# Tuning an antibody Fv against a HicB-like antitoxin

The target is a HicB-like antitoxin domain-containing protein from unclassified Desulfobacteraceae.

Target sequence: MLQNYPVNIIPDENSTVIACFPDVPEAMTVGTDEANALEWAQDALVVALSSYMDDRRDIPEPSFPEPGQKTVPLPSSFAVKLKIYQTKHHQIIKEAA

Starting Fv, with VH and VL each numbered sequentially: VH: EVQLQESGPSLVKPSQTLSLTCSVTGDSNDFDLYSWIRKFPGNKLEYMGYIFYSGRKNYHPSLKSRISITRDTSKNQYYLQLNSVTTEDTATYYCARHIFDYWGQGTSVTVSS VL: DIVLTQSPATLSVTPGDSVSLSCRASQSVVNRLHWYQQKSHESPRLLIKYASILASGIPSRFSGSGSGTDFTLSINSVETEDFGMYFCQQGMGGPYTFGGGTKLEIK

Computed backbone of the complex, before any changes:
């Protein structure tokens, strides 16, 4: 299900934190603290996944969260758009094989 | 295809506010990120800041006290204001999308009395 | 700020040569390193994203490699349209930063 992606929170210099997504390497952001970084993380994730659609790439599916990982949900309207895209994309790949 | 076009004054006096507009046309994504970047004489590029589709913004710390990036989603336009300009703000200003896969043509701005 | 140091500053080559351009980061940027080309009187153009992914419409003679702090842009068999400025940019931490550029010029 393309809705909740696990996110890692990593300390950065100057008392800031980095939010990054193991399943979506392109999605990364910085925040002043964990809560702030998680707020920005949704934006970063959405923008990165939009780039996958623009490039006609296979959308990385979210891994199951490991103990201690938080997850970031996609906005509902974006998740629907992404699911429609991925369904059509898999059909194209399947037919070309 | 997405197209970006910068517009605004080509000459601004010191201490004034520089105001630029980025107009986005074509098949744009409602979930885009837009950035302002400038290129100084001598080919130095400086990332000025960005605004997410959500309205969240981030500014280069050296500009934070005098920069503002805003948008009008109904017009699909993005705006840059830079207050209290000096001759050191003379540059070509670009708007760009995502990880800068689409750039405007750039607009040359001279700060001079 | 994360500093990106590009080398060499200028690279003079003959069309047909293969070249490599270096970008070193002052701290790890993982794979958040992107490469741009800018020709005279043109806007920058994305070549490589996330260290190694070729951007749409970019010829396969361009490739990128590296991770962490050391990154390379390679051009296999330089063509006359390839001359211009090349910049690396990191998207790891704010503020995002650009390298000082490498000028690729005809010998």
């Amino acid at each position: 299900m393309l809705q909740n992606y696990p996110v890692n929170i990593i300390p950065d210099e100057n008392s800031t934190v980095i939010a990054c997504f193991p399943d979506v390497p392109e999605a990364m952001t910085v925040g002043t603290d964990e809560a702030n970084a998680l707020e920005w993380a949704q934006d970063a994730l959405v923008v990165a996944l939009s780039s996958y659609m623009d490039d006609r790439r296979d959308i990385p599916e979210p891994s199951f969260p490991e103990p201690g990982q938080k997850t970031v949900p996609l906005p509902s309207s974006f998740a629907v758009k992404l699911k429609i895209y991925q369904t059509k994309h898999h059909q194209i790949i399947k037919e070309a094989a | 295809e997405v197209q970006l076009q910068e517009s605004g004054p080509s000459l601004v006096k010191p201490s004034q506010t520089l105001s630029l507009t980025c107009s986005v046309t074509g098949d744009s994504n409602d979930f885009d990120l837009y950035s302002w970047i400038r290129k100084f004489p001598g080919n130095k590029l400086e990332y000025m800041g960005y605004i997410f589709y959500s309205g969240r913004k981030n500014y280069h710390p050296s500009l934070k006290s005098r920069i503002s990036i805003t948008r009008d989603t109904s017009k699909n336009q993005y705006y840059l204001q830079l207050n209290s300009v000096t001759t050191e703000d003379t540059a070509t200003y670009y708007c760009a999308r995502h990880i800068f896969d689409y750039w405007g043509q750039g607009t040359s701005v001279t700060v001079s009395s | 700020d994360i500093v990106l140091t590009q080398s060499p500053a200028t690279l003079s080559v003959t069309p047909g040569d293969s070249v490599s351009l270096s970008c070193r980061a002052s701290q790890s940027v993982v794979n958040r390193l992107h490469w741009y080309q800018q020709k005279s009187h043109e806007s920058p153009r994305l070549l490589i994203k996330y260290a190694s992914i070729l951007a749409s419409g970019i010829p396969s003679r361009f490739s990128g490699s590296g991770s962490g702090t050391d990154f390379t842009l390679s051009i296999n068999s330089v063509e006359t349209e390839d001359f211009g400025m090349y910049f690396c940019q990191q998207g790891m931490g704010g503020p995002y930063t650009f390298g000082g550029g490498t000028k690729l010029e005809i010998k």

All structures and changes in binding described here come from computation, not from experiment.

## Mutant 1

VH H98→Y + VL R32→M + VL I53→T leaves computed binding about where it started. VH Y98 settles against target V47, which the histidine only grazed. VL M32 keeps the arginine's contact with target M28 but gives up E26, and VL T53 makes no lasting contact. Small gains and losses may cancel, and the starting design remains the current lead.

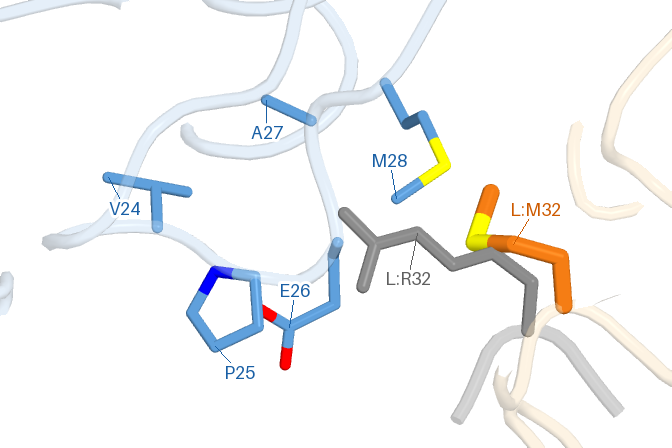
VL R32→M near target E26 and M28, with the old side chain in gray, the new one in orange and target residues in blue. Only one of the repeated predictions is pictured each time, with dashes for its possible hydrogen bonds; the text counts only contacts that most of the models share.

## Mutant 2

VH K57→V + VL N31→T is expected to hurt. VH position 57 only brushes target W40 with either side chain, while VL T31 loses a faint contact with target P25. Elsewhere, VH F52 stops packing against target V47. That indirect loss may matter, but the contacts do not show which substitution causes it. Neither is kept.

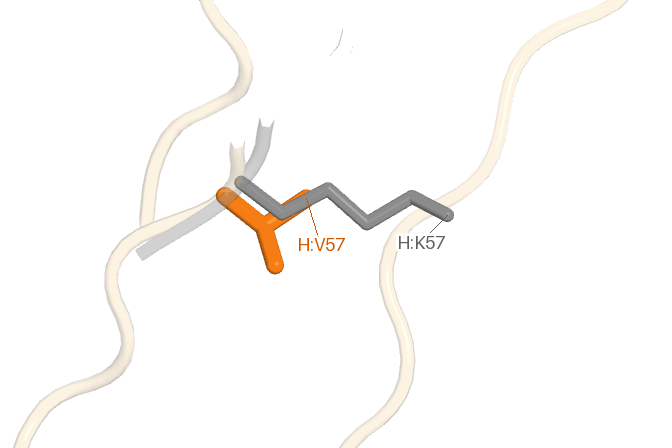
VH K57→V, with the old binder laid onto the new pose and no target residue near enough to draw.

## Mutant 3

With VH F31→L + VL Y50→F, computed binding goes down sharply. In the current lead, VH F31 rests on target V46 and F78, and VL Y50 lies against target E26. The mutant cannot be placed reliably on the target, so its contacts cannot be read. Leucine may fill the hydrophobic patch less well than a ring, or the tyrosine hydroxyl may be missed beside an acidic residue. Both substitutions are dropped.

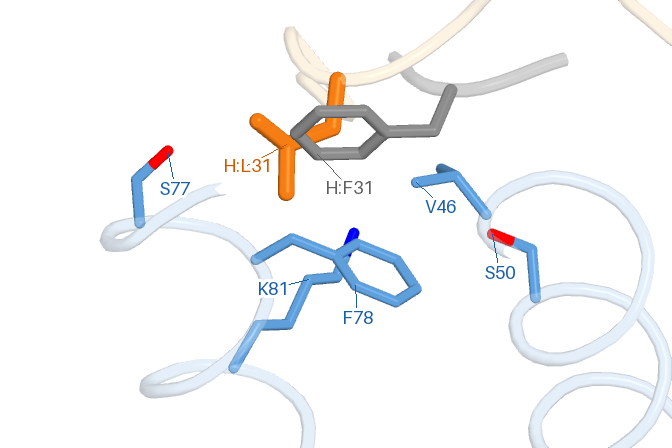
VH F31→L, shown with target V46, S50, S77, F78 and K81.

## Mutant 4

VH D32→T + VH D101→K is expected to help, and this mutant becomes the current lead. VH D101 sat close to target D54, where like charges repel; the lysine instead forms a salt bridge with target D55. VH T32 lightly touches target V47, whereas the aspartate had no stable contact. VH N29 and the backbone of VH F31 also gain hydrogen bonds to target S50.

Both substitutions remove negative charge from a binder facing an acidic surface. That is a plausible reason for the gain, though their shares cannot be separated.

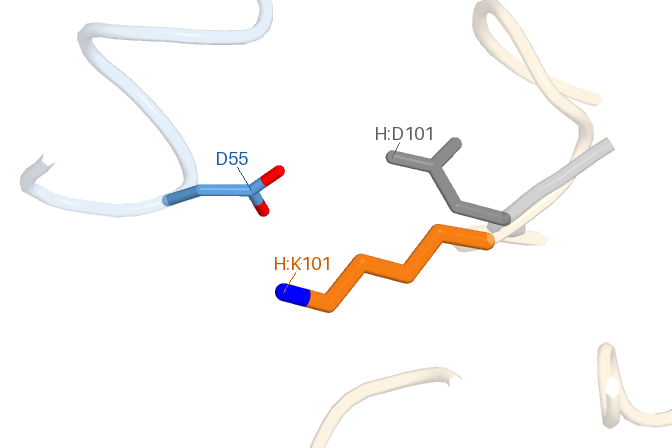
VH D101→K beside target D55.

## Mutant 5

Computed binding goes up with VH F52→Y alone. The tyrosine keeps the phenylalanine's contacts with target W40, D43 and V47 and extends them to A44, while VH Y50 now packs against target W40. The added hydroxyl makes no identified hydrogen bond, so the benefit probably comes from a closer fit to this helix. The substitution joins the current lead.

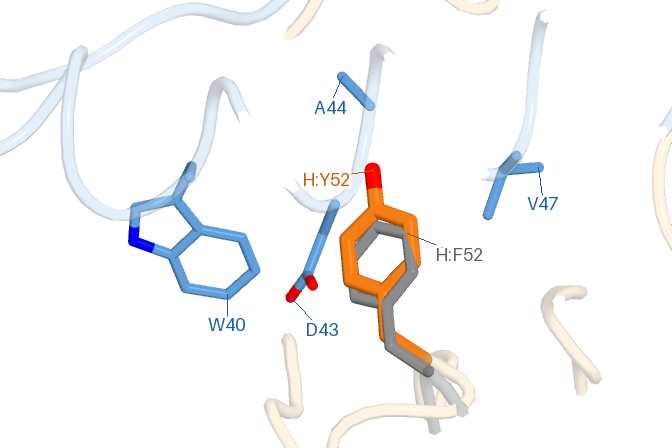
VH F52→Y among target W40, D43, A44 and V47.

## Mutant 6

VH D30→E + VH H98→Y + VL M92→F makes little difference to computed binding. VH E30 loses the aspartate's glancing contact with target K81, and VH Y98 adds target S51 to the existing V47 contact. VL F92 covers target I18 and M28, as methionine did, and reaches target V30. However, VL V30 comes away from target M28, which may offset the extra coverage. The current lead stands.

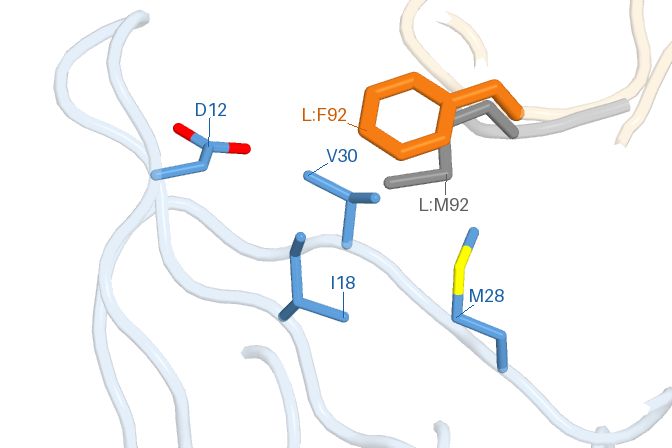
VL M92→F with target D12, I18, M28 and V30.

## Mutant 7

VH L33→M + VH R56→L + VL M92→W is expected to hurt and is not kept. VH M33 and VL W92 contact the same target residues as their predecessors. VH L56 still packs against target W40, but cannot make the arginine's salt bridges to E39 and D43.

Losing those charge pairs is the likeliest cause, though there are other candidates: VL V30 loses target M28, and VL K49 comes close to the similarly charged target R57.

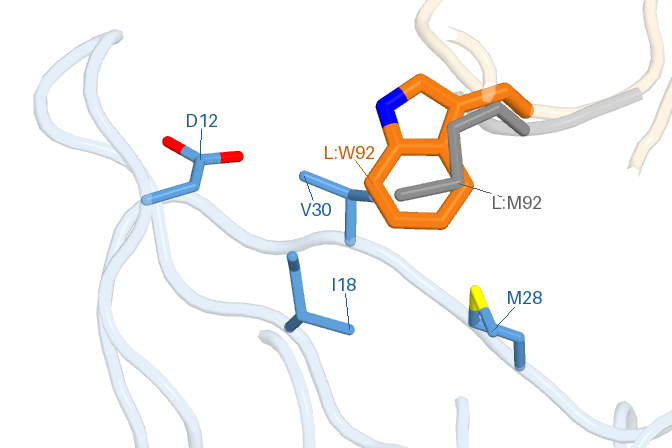
VL M92→W with target D12, I18, M28 and V30.

## Mutant 8

For VH N29→Y + VH S54→A, computed binding goes down steeply. VH Y29 packs against target M53 and D54, which the asparagine only skims in this comparison. Alanine at VH 54 lacks the hydroxyl that bonded to target D43, and neighbouring VH Y53 loses its contact with target V47. The new packing apparently cannot repay the disturbance around target D43, although the bulky tyrosine could itself be costly. The mutant is set aside.

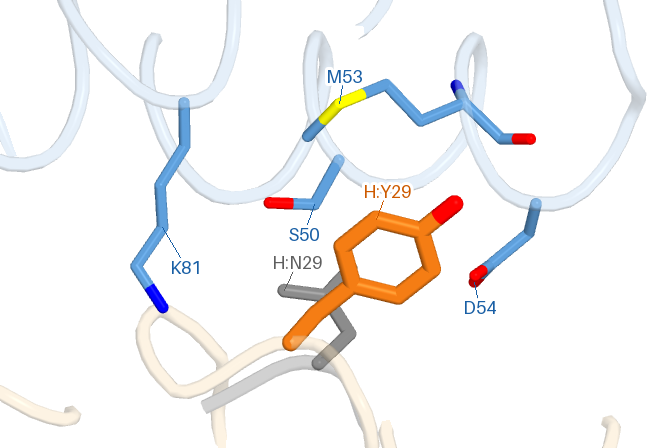
VH N29→Y with target S50, M53, D54 and K81.

## Mutant 9

Computed binding holds roughly steady with VH L33→A + VL M92→F. Even alanine at VH 33 contacts target V47, suggesting that a large side chain is unnecessary there. VL F92 again reaches target V30 while VL V30 loses target M28.

The salt bridge from VH K101 to target D55, which comes and goes between models, reappears, but VL K49 approaches target R57 unfavorably. The current lead is unchanged.

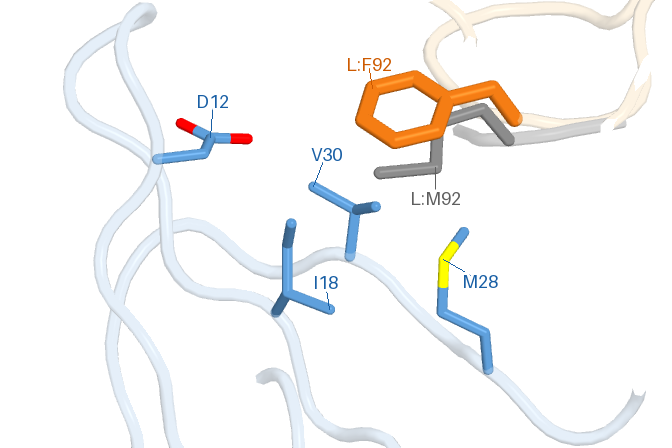
VL M92→F beside target I18, M28 and V30.

## Mutant 10

VH K57→T is expected to neither help nor hurt, and is not adopted. Lysine and threonine both just brush target W40, so this position seems to need neither length nor charge. Since threonine resembles valine in shape, the result casts some suspicion on VL N31→T in mutant 2, without clearing the valine.

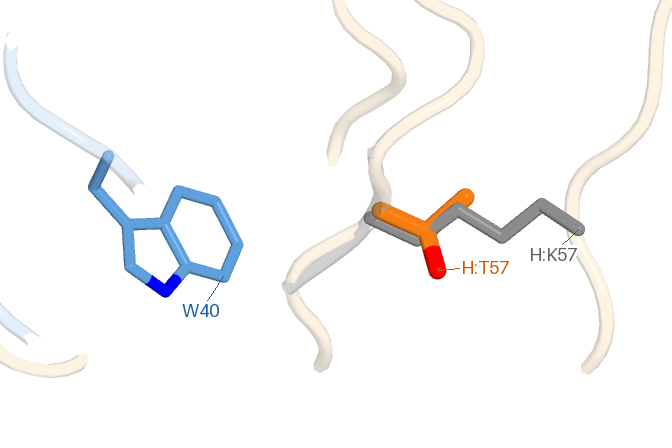
VH K57→T near target W40.

## Mutant 11

VL V30→F + VL M92→F + VL G93→K is expected to help, and all three enter the current lead. VL F30 packs against target I18, where the valine had touched M28. VL F92 spans target I18, M28 and V30. VL K93, replacing a glycine that hardly reached the target, lies along target V30 and forms a salt bridge with D12.

Lysine suits this spot because its hydrocarbon stem can cover a nonpolar residue while its tip meets an acid. VL M92→F brought no net gain in earlier combinations, so the benefit probably depends on one or both of its new partners.

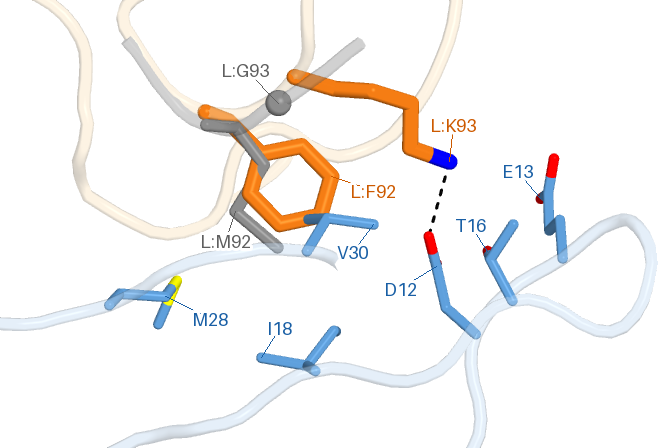
VL M92→F + VL G93→K with target D12, I18, M28 and V30.

## Mutant 12

Computed binding goes down with VH N29→D + VH H98→F + VL Y50→N. VH D29 trades the asparagine's hydrogen bond to target S50 for a salt bridge with K81, but also puts a negative charge next to target D54. VH F98 adds contact with target S51, and VL N50 still touches target E26 with a smaller side chain. Repulsion or the loss of the VL ring could explain the decline. None of these is retained.

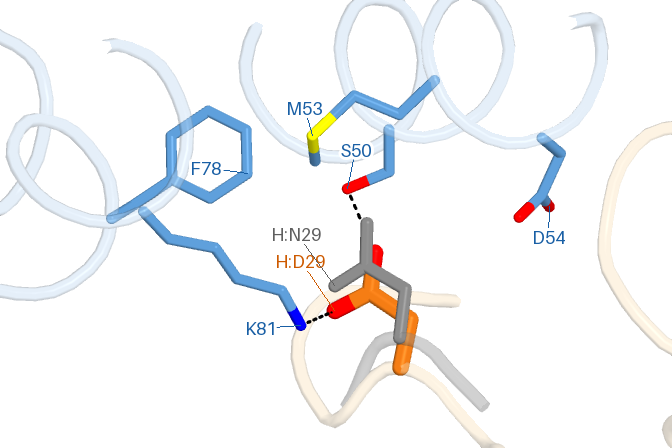
VH N29→D with target S50, D54 and K81.

## Mutant 13

VH K57→T, now on the updated lead, again leaves computed binding essentially level. Either residue makes only marginal contact with target W40. VH L33 loses its packing against target V47, and VH R56 its packing against E39, with no evident cost. The lysine stays.

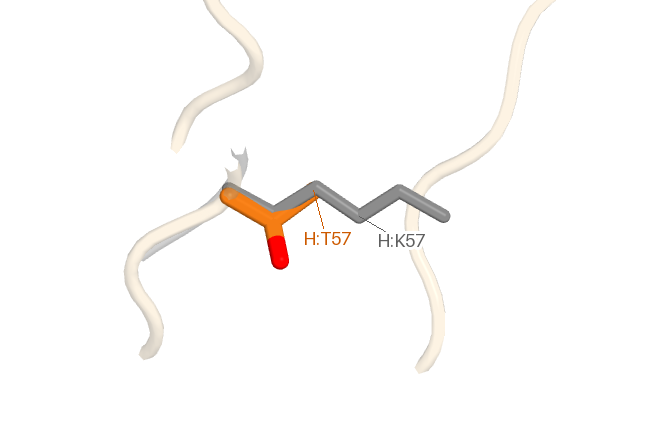
VH K57→T, with no target residue within drawing range.

## Mutant 14

VH Y53→Q + VH S54→D + VL R32→I is expected to hurt. VH Y53 and S54 both hydrogen-bonded to target D43, and the tyrosine also packed against D43, V46 and V47. Now VH Q53 merely grazes target S77, and VH D54 has no stable partner, as might be expected of an acid introduced near another acid. VL I32 loses the arginine's hydrogen bond to the target E26 backbone and most of its contact with M28.

The binder shifts. VH Y50 and Y52 take over bonding to target D43, but VH N29 and F31 lose their bonds to target S50, and VH F31 leaves target V46. The current lead is kept.

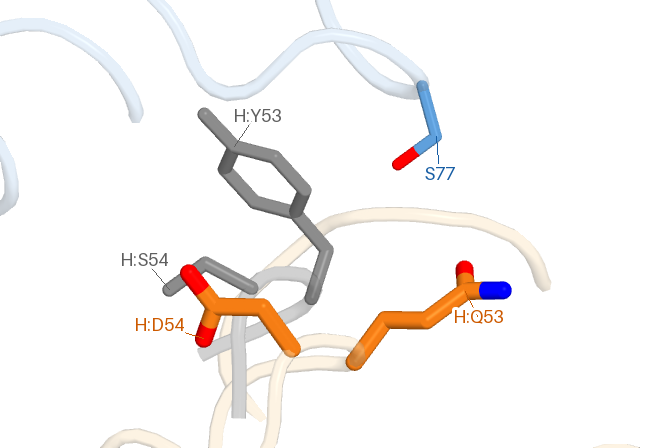
VH Y53→Q + VH S54→D near target S77, with the old binder laid onto the new pose.

## Mutant 15

VL I53→T + VL A55→V has no clear effect on computed binding. The threonine gives up a slight contact with target E26, and VL 55 does not engage the target with either side chain. Both positions appear peripheral, and neither substitution is carried forward.

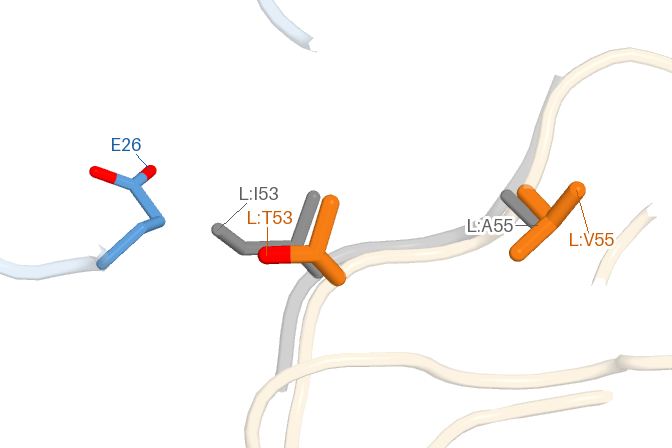
VL I53→T + VL A55→V near target E26.

## Mutant 16

With only VH Y53→L, computed binding goes down, so the tyrosine stays. Leucine keeps neither the hydrogen bond to target D43 nor the packing against D43, V46 and V47. This isolates the value of VH Y53: hydrophobicity alone seems insufficient where tyrosine offers both a broad ring and a polar tip.

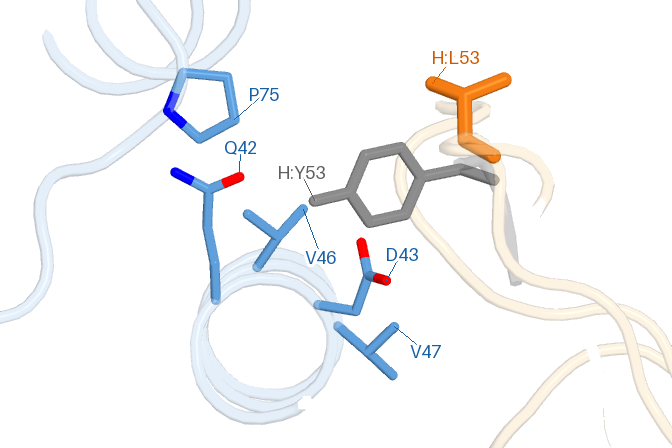
VH Y53→L with target D43, V46 and V47.

## Mutant 17

VH Y53→R + VH S54→G + VH R97→K is expected to hurt badly and is discarded. It replaces both of the neighbouring residues that hydrogen-bond to target D43, along with the arginine that pairs with target D54. No dependable pose emerges, so the damage cannot be apportioned. Adding positive charge near the acidic helix is evidently not enough to preserve the modelled fit.

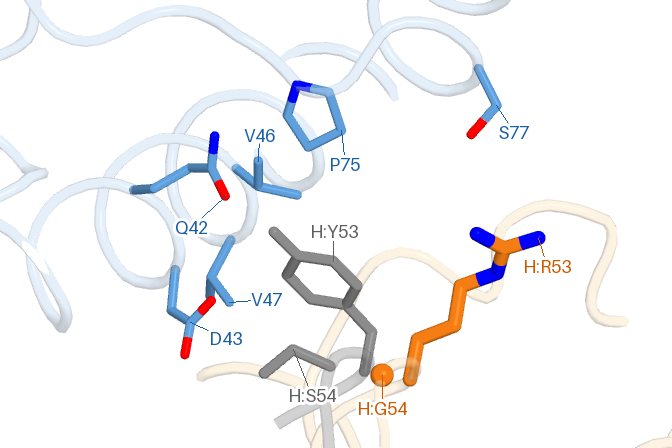
VH Y53→R + VH S54→G with target D43, V46 and V47.

## The final design and what the target wants

The best design overall is mutant 11, carrying VH D32→T + VH F52→Y + VH D101→K + VL V30→F + VL M92→F + VL G93→K. Its computed binding is far above that of the starting design, and its interface is modelled with confidence.

Final Fv: VH: EVQLQESGPSLVKPSQTLSLTCSVTGDSNDFTLYSWIRKFPGNKLEYMGYIYYSGRKNYHPSLKSRISITRDTSKNQYYLQLNSVTTEDTATYYCARHIFKYWGQGTSVTVSS VL: DIVLTQSPATLSVTPGDSVSLSCRASQSVFNRLHWYQQKSHESPRLLIKYASILASGIPSRFSGSGSGTDFTLSINSVETEDFGMYFCQQGFKGPYTFGGGTKLEIK

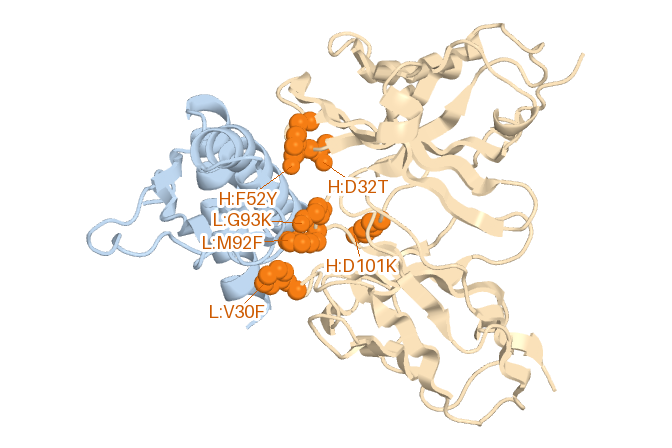
The whole final complex, with the target in pale blue, the binder in pale orange and side chains that differ from the start as orange spheres.

Along the target helix bearing W40, D43, V46 and V47, the predictions favor aromatic rings combined with hydrogen-bond donors. The firmest evidence is for tyrosine at VH 52 and 53, each tested by a lone substitution. VH S54 and R56 complete the grip on target D43, while VH F31 covers target V46 and F78 and, with VH N29, bonds to target S50. Every mutant that replaces one of these four is predicted to bind less well, though always alongside other changes.

Near the target's acids, the predictions favor well-placed positive charges: VH R97 at D54, VL K49 at D55 and VL K93 at D12. The VH K101 salt bridge is absent from the final model, so removing the original aspartate may matter more than that pairing. On the target strands, phenylalanines at VL 30 and 92, together with VL K93, suit the nonpolar patch of I18, M28 and V30.

The predictions argue against placing acids near target D43 or D54, removing the donors around target D43, or shrinking the rings at VH 31 and 53. Extra contacts alone need not improve a design, and the substitutions tried at peripheral positions such as VH 57, VL 53 and VL 55 offer no computed gain.